A phenylalanine on a loop, bordered by helices that mix leucines with charged side chains, is the most distinctive residue of this site on the plasmid maintenance system killer protein from Bacteroidota. The binder set against it is an antibody Fv. Every structure and outcome described here is computed, and none has been measured in a binding experiment.

The target sequence is: MIEKFKHKGLKLYWTKGDSSKIPSEMLVKVRLILDLLDNVEAVPQDFEPFKNLRIHPLKGDLKGFWSLDVTGNYRIVFKFEDKNAYEIDLIDTH

The starting design is: VH: QVQLVQSGAEVKKPGASVKVSCKASGYISPDDFAHWVRQAPGQGLEWMGYIIPAFRMTKYNEKFKGKATMTSDTSASTAYMELSSLRSDDTAVYYCARITLLRPSRVYWGQGTTVTVSS VL: DIVMTQSPSTLSASVGDRVTITCKASQSISKVLAWYQQKPGKAPKLLISDASTLQSGVPSRFSGSGSGTEFTLTISSLQPDDFATYFCQQYVLTPYTFGQGTKLEIK

Co-folded model of the target and the binder:
């Protein structure tokens, strides 16, 4: 289940369908990732069929976060506990 | 080279249920969701939902929650949709589709299954 | 739900004509729009994705344009094989709604 967003543009997109804060080239993949986050029960196991998303844990300042690839430079990152995704953010890795 | 073959036409009475199958031949990518689309006689297309067969994860159009149940059998490369408590306004052609709208787009449609509900 | 409204609902045209079909979204869908062709008794066929990307095997006389809320499908020189019903579909948000369709008939 999606519990909470850190990124306001993702929140607008998920809750209201307002895509204005998300680059248009990312919209299909962002929607796929959000739908998966709302339905998965185990991380990283439930992402195994989606190898192009490269689910992996983060280190350093983002320790405790998981990362999913959106584009070569953009990721969706999140924390996952008790079947809920929270602190969901869209970040530029460069 | 993927072909989607759906089960044959069904005639049902009100209150019955029907289960439509959609079998894929050839390779199916994990990125290809199984979608269901209906078309009532003389009407447009209506998206019903999808299932991700490897996970059996579903997303339903709210209009069809409680009416439609989507399942899959990955060992048989088959998606299913069951319609319950059939009414005359459930009469339609039901299509399955495997759709990836990522680049390059890949779209495969079944031939459709006609479900007729009459008293 | 995002409402997709097509115009016209029916279009009569002759072989060789240039025809344009319009699709309007009730909110911005960026370029996340597909065009389908459907002939009687057949499944839909994808013509165009992402508003303007022509699918493999689709004749170059088909083109799409638009962004935001207004989109067009254009057939530059109508052929006999093009008489069909055309649907737009948004795929930005579930439910992935279709337009009501435009029936293209021979004059």
């Amino acid at each position: 289940m999606i519990e909470k967003f850190k990124h306001k543009g993702l929140k607008l997109y998920w809750t209201k369908g307002d895509s204005s804060k998300i680059p248009s080239e990312m919209l299909v993949k962002v929607r796929l990732i959000l739908d998966l986050l709302d339905n998965v029960e185990a991380v990283p196991q439930d992402f195994e069929p989606f190898k192009n998303l490269r689910i992996h844990p983060l280190k350093g300042d983002l320790k405790g976060f998981w990362s999913l690839d959106v584009t070569g430079n953009y990721r969706i990152v999140f924390k996952f506990e008790d079947k809920n995704a929270y602190e969901i953010d869209l970040i530029d890795t460069h | 080279q993927v072909q989607l073959v759906q089960s044959g036409a069904e005639v049902k009475k009100p209150g019955a249920s029907v289960k439509v199958s959609c079998k894929a031949s050839g390779y199916i990518s994990p990125d290809d969701f199984a979608h269901w689309v209906r078309q009532a006689p003389g009407q447009g297309l209506e998206w019903m939902g999808y299932i991700i067969p490897a996970f059996r994860m579903t997303k339903y159009n709210e209009k069809f929650k409680g009416k439609a149940t989507m399942t899959s059998d990955t060992s048989a490369s088959t998606a299913y949709m069951e319609l319950s408590s059939l009414r005359s306004d459930d009469t339609a052609v039901y299509y399955c589709a495997r759709i990836t709208l990522l680049r390059p787009s890949r779209v495969y449609w079944g031939q459709g299954t006609t479900v007729t509900v009459s008293s | 739900d995002i409402v997709m409204t097509q115009s016209p609902s029916t279009l009569s045209a002759s072989v060789g004509d240039r025809v344009t079909i319009t699709c309007k979204a009730s909110q911005s869908i960026s370029k996340v729009l597909a065009w389908y062709q459907q002939k009687p008794g057949k499944a839909p066929k994808l013509l165009i994705s992402d508003a303007s990307t022509l699918q493999s095997g689709v004749p170059s006389r088909f083109s799409g344009s638009g962004s935001g809320t207004e989109f067009t499908l254009t057939i530059s020189s109508l052929q006999p094989d093009d008489f069909a019903t055309y649907f737009c579909q948004q795929y930005v948000l579930t439910p992935y709604t279709f337009g009501q369709g435009t029936k293209l008939e021979i004059k």

Binder residues carry the prefix H: or L: for the heavy or light chain, and target residues have no prefix. Numbering runs sequentially along each chain and follows no antibody scheme.

At the start, H:I52 and H:F55 of CDR-H2 rest against the loop phenylalanine, F50, while H:Y50 forms a hydrogen bond with D35 and H:M57 meets N39. From CDR-H1, H:P30 touches P49 and H:F33 covers L32. The light chain lies over Y13, G17, L27 and V28. Each variant is made from, and compared with, the parent sequence, meaning the best design up to that point.

The substitution H:F55M, in CDR-H2, outperforms the starting design in silico by a wide margin. The phenylalanine lies against D46 and F50, whereas the methionine keeps F50 and reaches the helix residue L36, which H:M57 now touches too. A flexible hydrophobic chain probably fits between loop and helix better than a rigid ring does. This variant becomes the parent sequence.

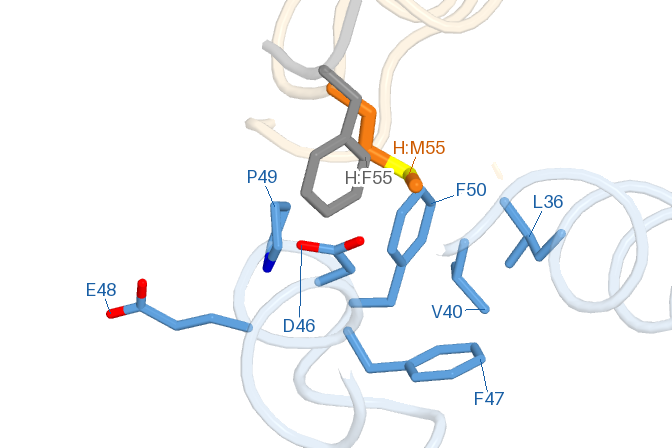
H:F55M near L36, D46 and F50, with the old side chain in gray, the new one in orange and target residues in blue. These views use one predicted model apiece and draw its polar contacts as dashes; the text counts only contacts that most of the models share.

Paired in CDR-L3, L:V92L and L:L93G underperform in silico and are set aside. The leucine at L:92 keeps the backbone hydrogen bond and packing with Y13 and adds L27. The glycine, however, gives up Y13 and G17 and only grazes R31. Losing that side chain is the likelier cost, though the pair does not separate the effects.

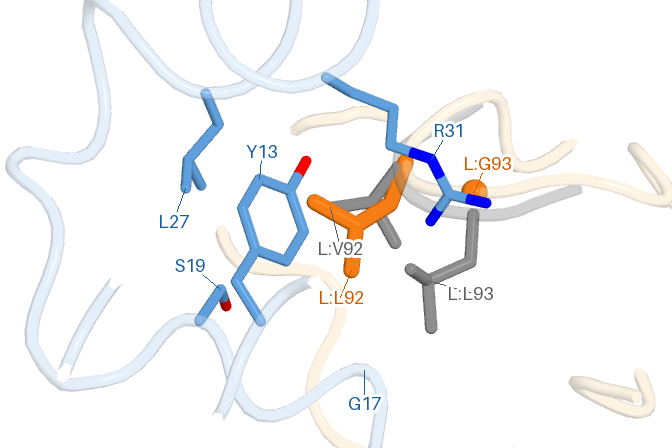
L:V92L and L:L93G with Y13, G17, L27 and R31.

With H:D31L in CDR-H1, the design severely underperforms the parent sequence in silico. The aspartate lies against F50, but the leucine variant cannot be placed on the target with confidence. Leucine might seem the natural partner for an aromatic ring, and the contacts do not explain the result. The aspartate stays.

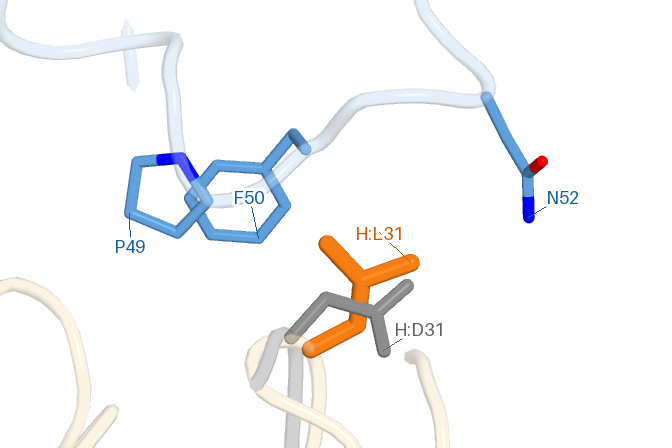
H:D31L, laid onto the parent pose, beside P49, F50 and N52.

L:Y91G, in CDR-L3, underperforms heavily in silico. The tyrosine covers V28, while glycine makes no lasting contact, and H:L101 also loses its hold on L53. The ring may therefore both bury a hydrophobic patch of helix and support the neighbouring CDR-H3 loop. It is retained.

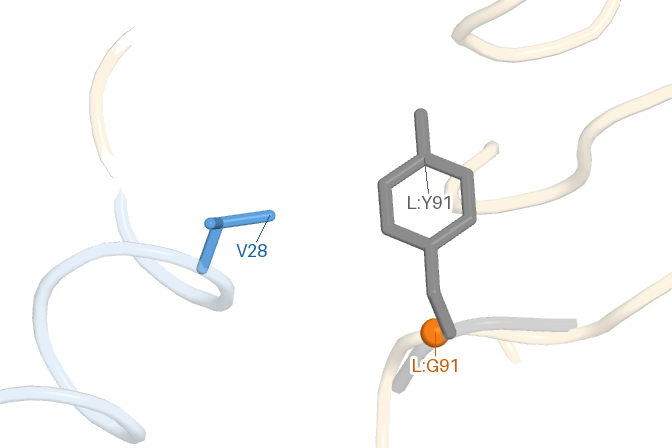
L:Y91G opposite V28.

A variant combining H:L102D in CDR-H3 with L:V92A also underperforms by a large margin and is dropped. The aspartate only brushes N52, where the leucine packs. The alanine leaves Y13, and its backbone bonds to R31 instead. Although H:D31 gains a hydrogen bond to N52, H:M57 parts from L36, H:L101 from L53 and L:Q27 from the G17 backbone. Such scattered losses suggest a shift of the whole Fv.

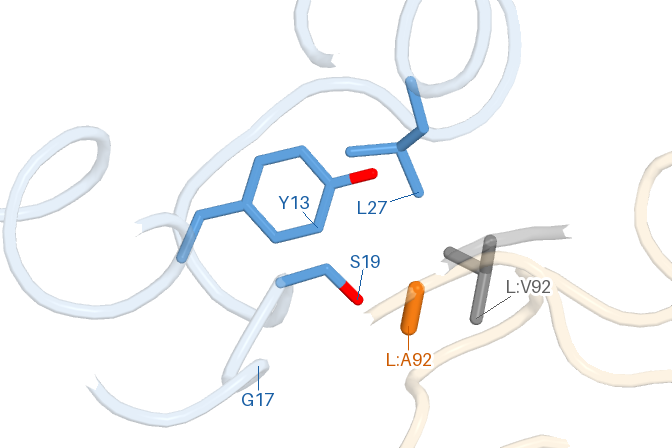
L:V92A among Y13, G17, S19 and L27.

Together, H:K59T in CDR-H2 and L:L93Y greatly underperform in silico. In the parent sequence, H:K59 forms a salt bridge with D35 despite the nearby positive charge of R31, and L:L93 fits against Y13 and G17. The variant has no reliable predicted placement. Removal of the salt bridge or crowding by the larger ring could be responsible, and neither substitution is kept.

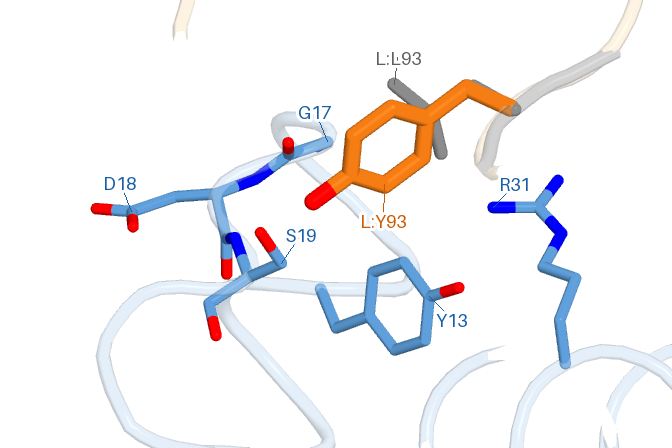
L:L93Y, superimposed on the parent pose, near Y13, G17 and R31.

H:D31I with H:K59Y likewise falls far short of the parent sequence. The substitutions replace the aspartate beside F50 and the lysine paired with D35, and the prediction settles on no clear arrangement. Each position has now fared poorly with different uncharged replacements, although the share of each in this variant is unknown. Both charges remain.

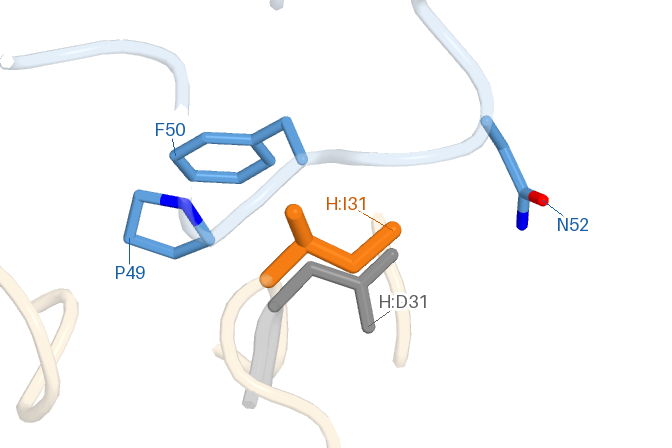
H:D31I, overlaid on the parent pose, with P49, F50 and N52.

The CDR-L1 substitution L:S30T underperforms in silico. Serine only skims S24 and L27, while threonine, with its extra methyl group, packs against L27. The closer contact does not account for the poorer outcome, and it shows that added packing is no guarantee of improvement. Serine is kept.

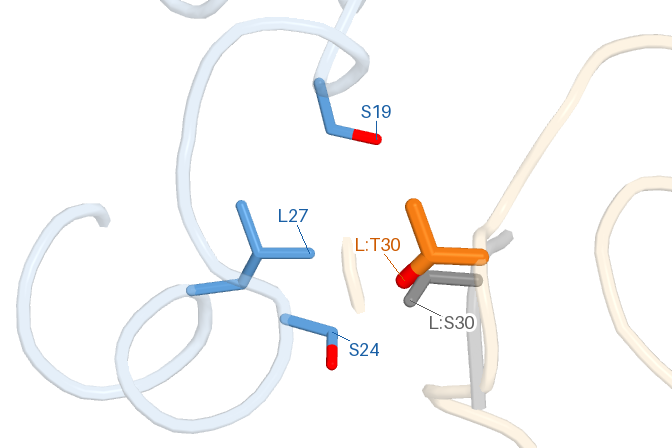
L:S30T next to S19, S24 and L27.

When H:I52L is joined by L:V92L, the variant outperforms the parent sequence in silico. H:L52 stays on F50, and L:L92 spans Y13 and L27 but lacks the valine's backbone hydrogen bond to Y13. Elsewhere H:P30 regains contact with P49 and H:M55 reaches V40, while H:M57 leaves L36 and L:Q27 loses its bond to G17. Broader hydrophobic packing seems to outweigh the lost hydrogen bonds. Neither leucine can be credited alone, and both are carried forward.

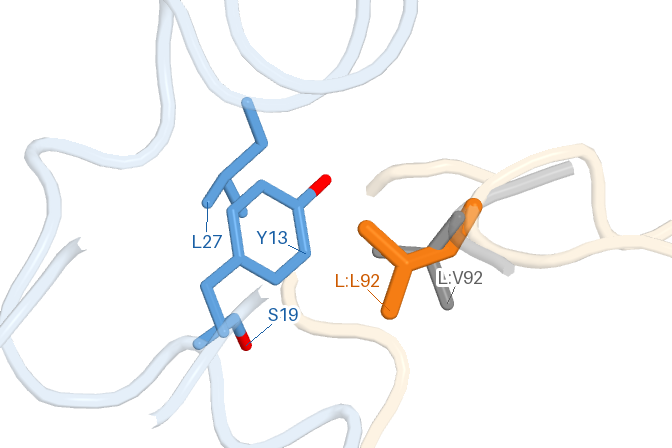
L:V92L with Y13, S19 and L27.

H:F33W and H:M55K, made together, underperform badly in silico and are discarded. The tryptophan sits on L36 in place of L32. The lysine abandons the methionine's partners, L36, V40 and F50, for D46 and P49, while H:M57 picks up V40 and D46. A charged tip is plausibly unsuited to that hydrophobic recess, though the larger ring at H:33 may also disturb it.

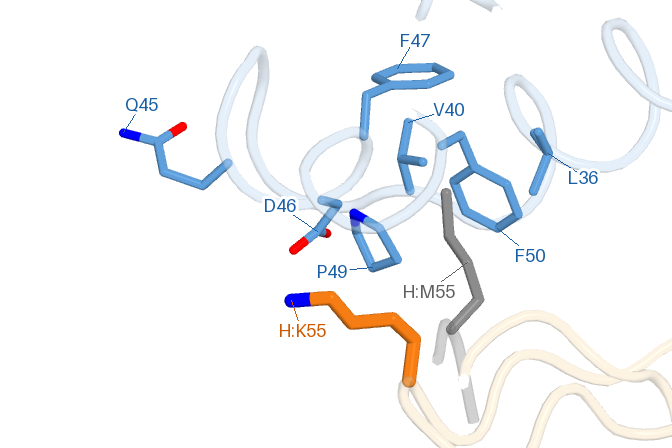
H:M55K amid L36, V40, D46, P49 and F50.

The pairing of H:K59S with H:P104L in CDR-H3 strongly underperforms and is not adopted. Serine escapes the like charge of R31 but forfeits the salt bridge to D35, and neither residue at H:104 holds a stable contact. New packing of H:L101 on F50 and H:L102 on K29 does not compensate. Every variant lacking H:K59 does poorly, which points to the salt bridge, although each carries a second substitution.

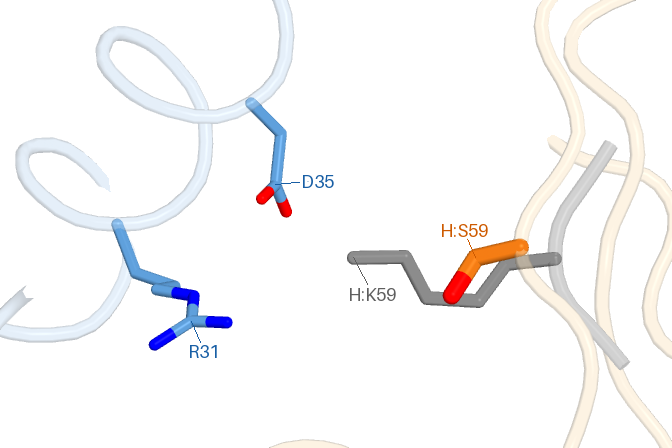
H:K59S facing R31 and D35.

Introducing H:L52A and L:L93G yields a variant that underperforms by a wide margin in silico. In the parent sequence these leucines touch F50 and G17 respectively, and without them no dependable complex is predicted. Trimming side chains on both sides of the interface probably removes too much nonpolar surface. Both leucines stay.

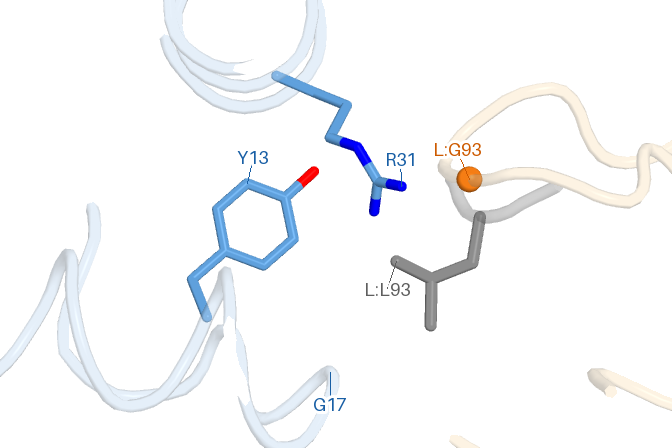
L:L93G, placed on the parent pose, near Y13, G17 and R31.

H:L102E, accompanied by L:K31I in CDR-L1, outperforms the parent sequence in silico. Neither old residue engages the target consistently in that parent. The glutamate now forms a salt bridge with K29 and lies against N52, and the isoleucine meets S24. Glutamate may have the reach for K29 that the shorter aspartate lacks, but the gain belongs to the pair. Both enter the parent sequence.

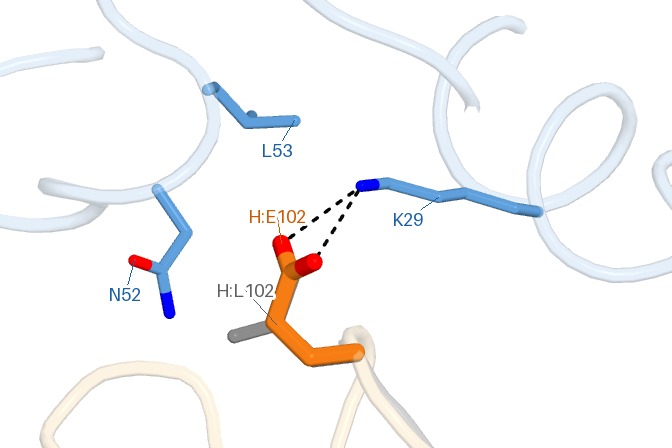
H:L102E with K29, N52 and L53.

With H:A54H in CDR-H2 and L:S30L in CDR-L1, the variant underperforms drastically in silico. In the parent sequence the alanine sits against F50, and the serine lightly touches S19, S24 and L27. Once both are enlarged, the placement of the Fv becomes uncertain. These positions may have little room for bulk, a reading that also fits L:S30T, and the small residues are retained.

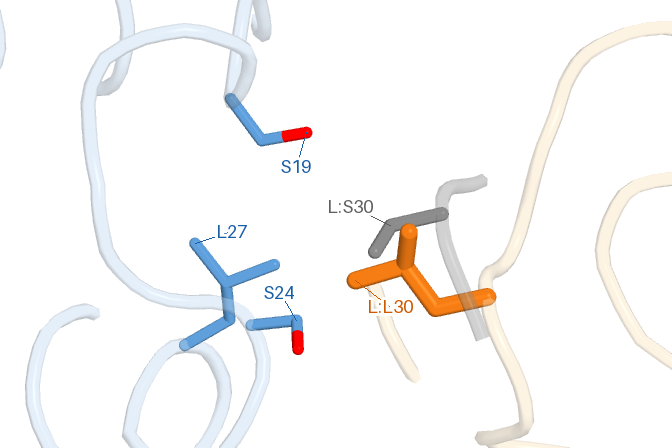
L:S30L, set onto the parent pose, beside S19, S24 and L27.

The variant bearing H:M57L in CDR-H2 and H:R103E in CDR-H3 outperforms the parent sequence in silico. The leucine keeps the methionine's contacts with D35 and N39 but not L36, and L:L93 gains R31. Position H:103 has no persistent target contact with either charge, so the contacts offer little explanation, although a longer-range electrostatic effect is possible. Both substitutions are carried forward.

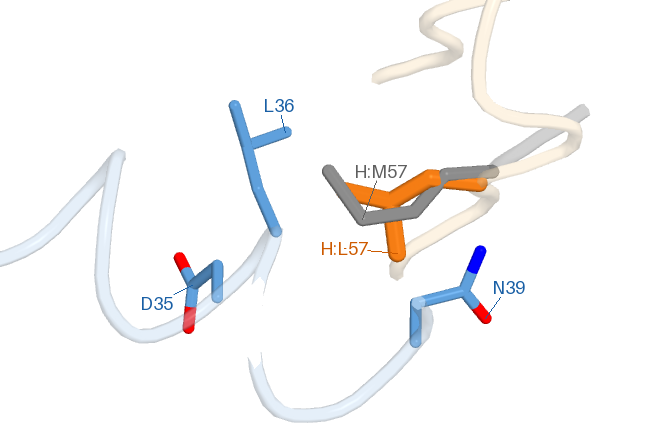
H:M57L alongside D35, L36 and N39.

Combining H:E102Q with L:L93E makes the design underperform sharply in silico. Glutamine still meets N52 but cannot form the salt bridge with K29. The glutamate at L:93 loses G17 and hardly reaches R31, despite their opposite charges. H:L101 also comes away from K29, and L:L92 from S19. Charge appears useful only where the geometry lets it pair, and the parent sequence stands.

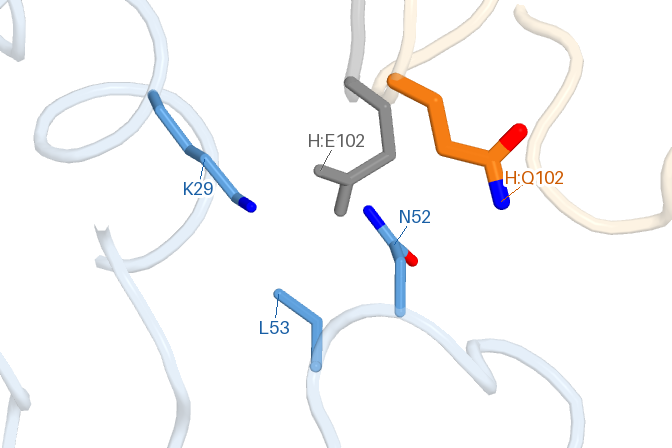
H:E102Q near K29, N52 and L53.

H:F33N plus H:E102I substantially underperforms, and both are left behind. Asparagine loses the ring's contact with L32, while isoleucine has no charge for K29 and scarcely meets N52. H:A54 gains P49 and the L:L92 backbone bonds to R31, but H:L101 separates from K29, H:P104 from V28 and L:L93 from R31. The large drop probably reflects a looser fit along this helix.

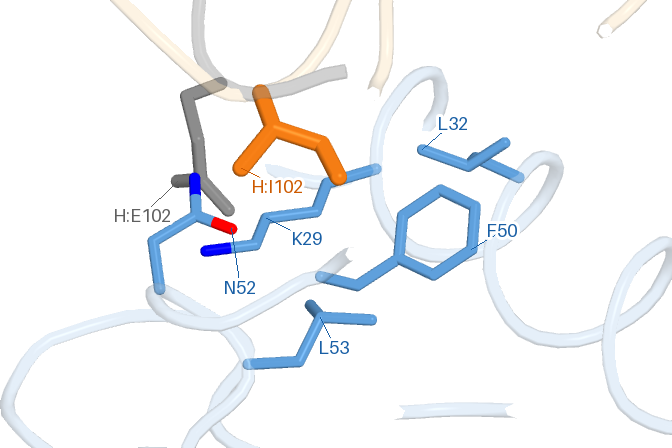
H:E102I with K29, L32, F50, N52 and L53.

Within CDR-H2, H:Y50N and H:L57V together underperform greatly in silico and are not kept. Asparagine does not reproduce the tyrosine's hydrogen bond to D35, and valine retains N39 but loses D35. H:R56 gains a hydrogen bond to the N39 backbone and contact with E41, whereas H:M55 loses its backbone bond to N39 and L:L93 leaves R31. Both new side chains seem too short to engage D35.

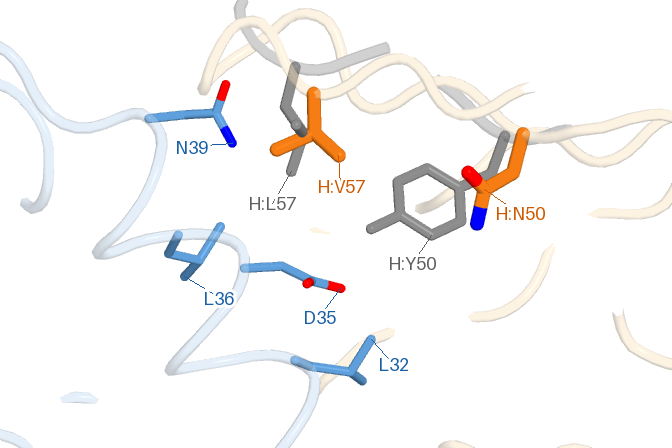
H:Y50N and H:L57V opposite L32, D35, L36 and N39.

The best design overall carries H:I52L, H:F55M, H:M57L, H:L102E, H:R103E, L:K31I and L:V92L. It far outperforms the starting design in silico, and its interface is predicted with confidence.

Its sequence is: VH: QVQLVQSGAEVKKPGASVKVSCKASGYISPDDFAHWVRQAPGQGLEWMGYILPAMRLTKYNEKFKGKATMTSDTSASTAYMELSSLRSDDTAVYYCARITLEEPSRVYWGQGTTVTVSS VL: DIVMTQSPSTLSASVGDRVTITCKASQSISIVLAWYQQKPGKAPKLLISDASTLQSGVPSRFSGSGSGTEFTLTISSLQPDDFATYFCQQYLLTPYTFGQGTKLEIK

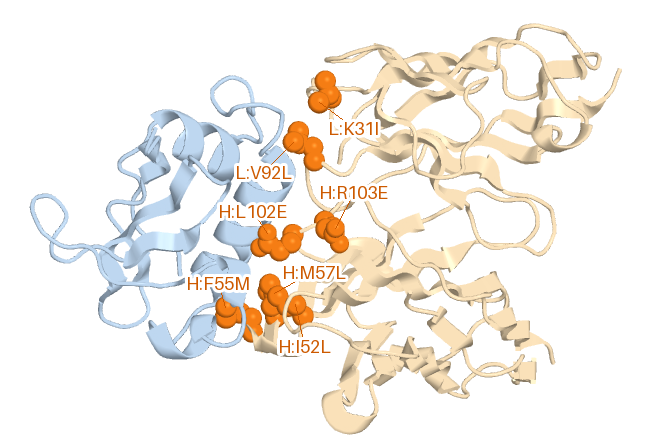
The whole final complex, with the target in pale blue, the binder in pale orange and the side chains that differ from the start as orange spheres.

Against this target, the predictions favor well-fitted nonpolar side chains around F50. A flexible methionine at H:55 fills the recess lined by L36, V40, F47 and F50, supported by leucine at H:52 and a small alanine at H:54. Along the helix, they favor aromatic rings at H:33 over L32 and at L:91 over V28, while leucines at L:92 and L:93 cover the surface formed by Y13, G17, L27 and R31.

The preferred polar side chains are long enough to reach specific partners: tyrosine at H:50 and lysine at H:59 for D35, and glutamate at H:102 for K29. Aspartate is also favored at H:31, for reasons the contacts leave open. The predictions disfavor phenylalanine or lysine at H:55, added bulk at H:54 or L:30, glycine or alanine at the CDR-L3 contact positions, and loss of the salt bridges to D35 and K29. Many of these preferences rest on paired substitutions, so the firmest are those isolated by single changes, at H:55, H:31, L:91 and L:30.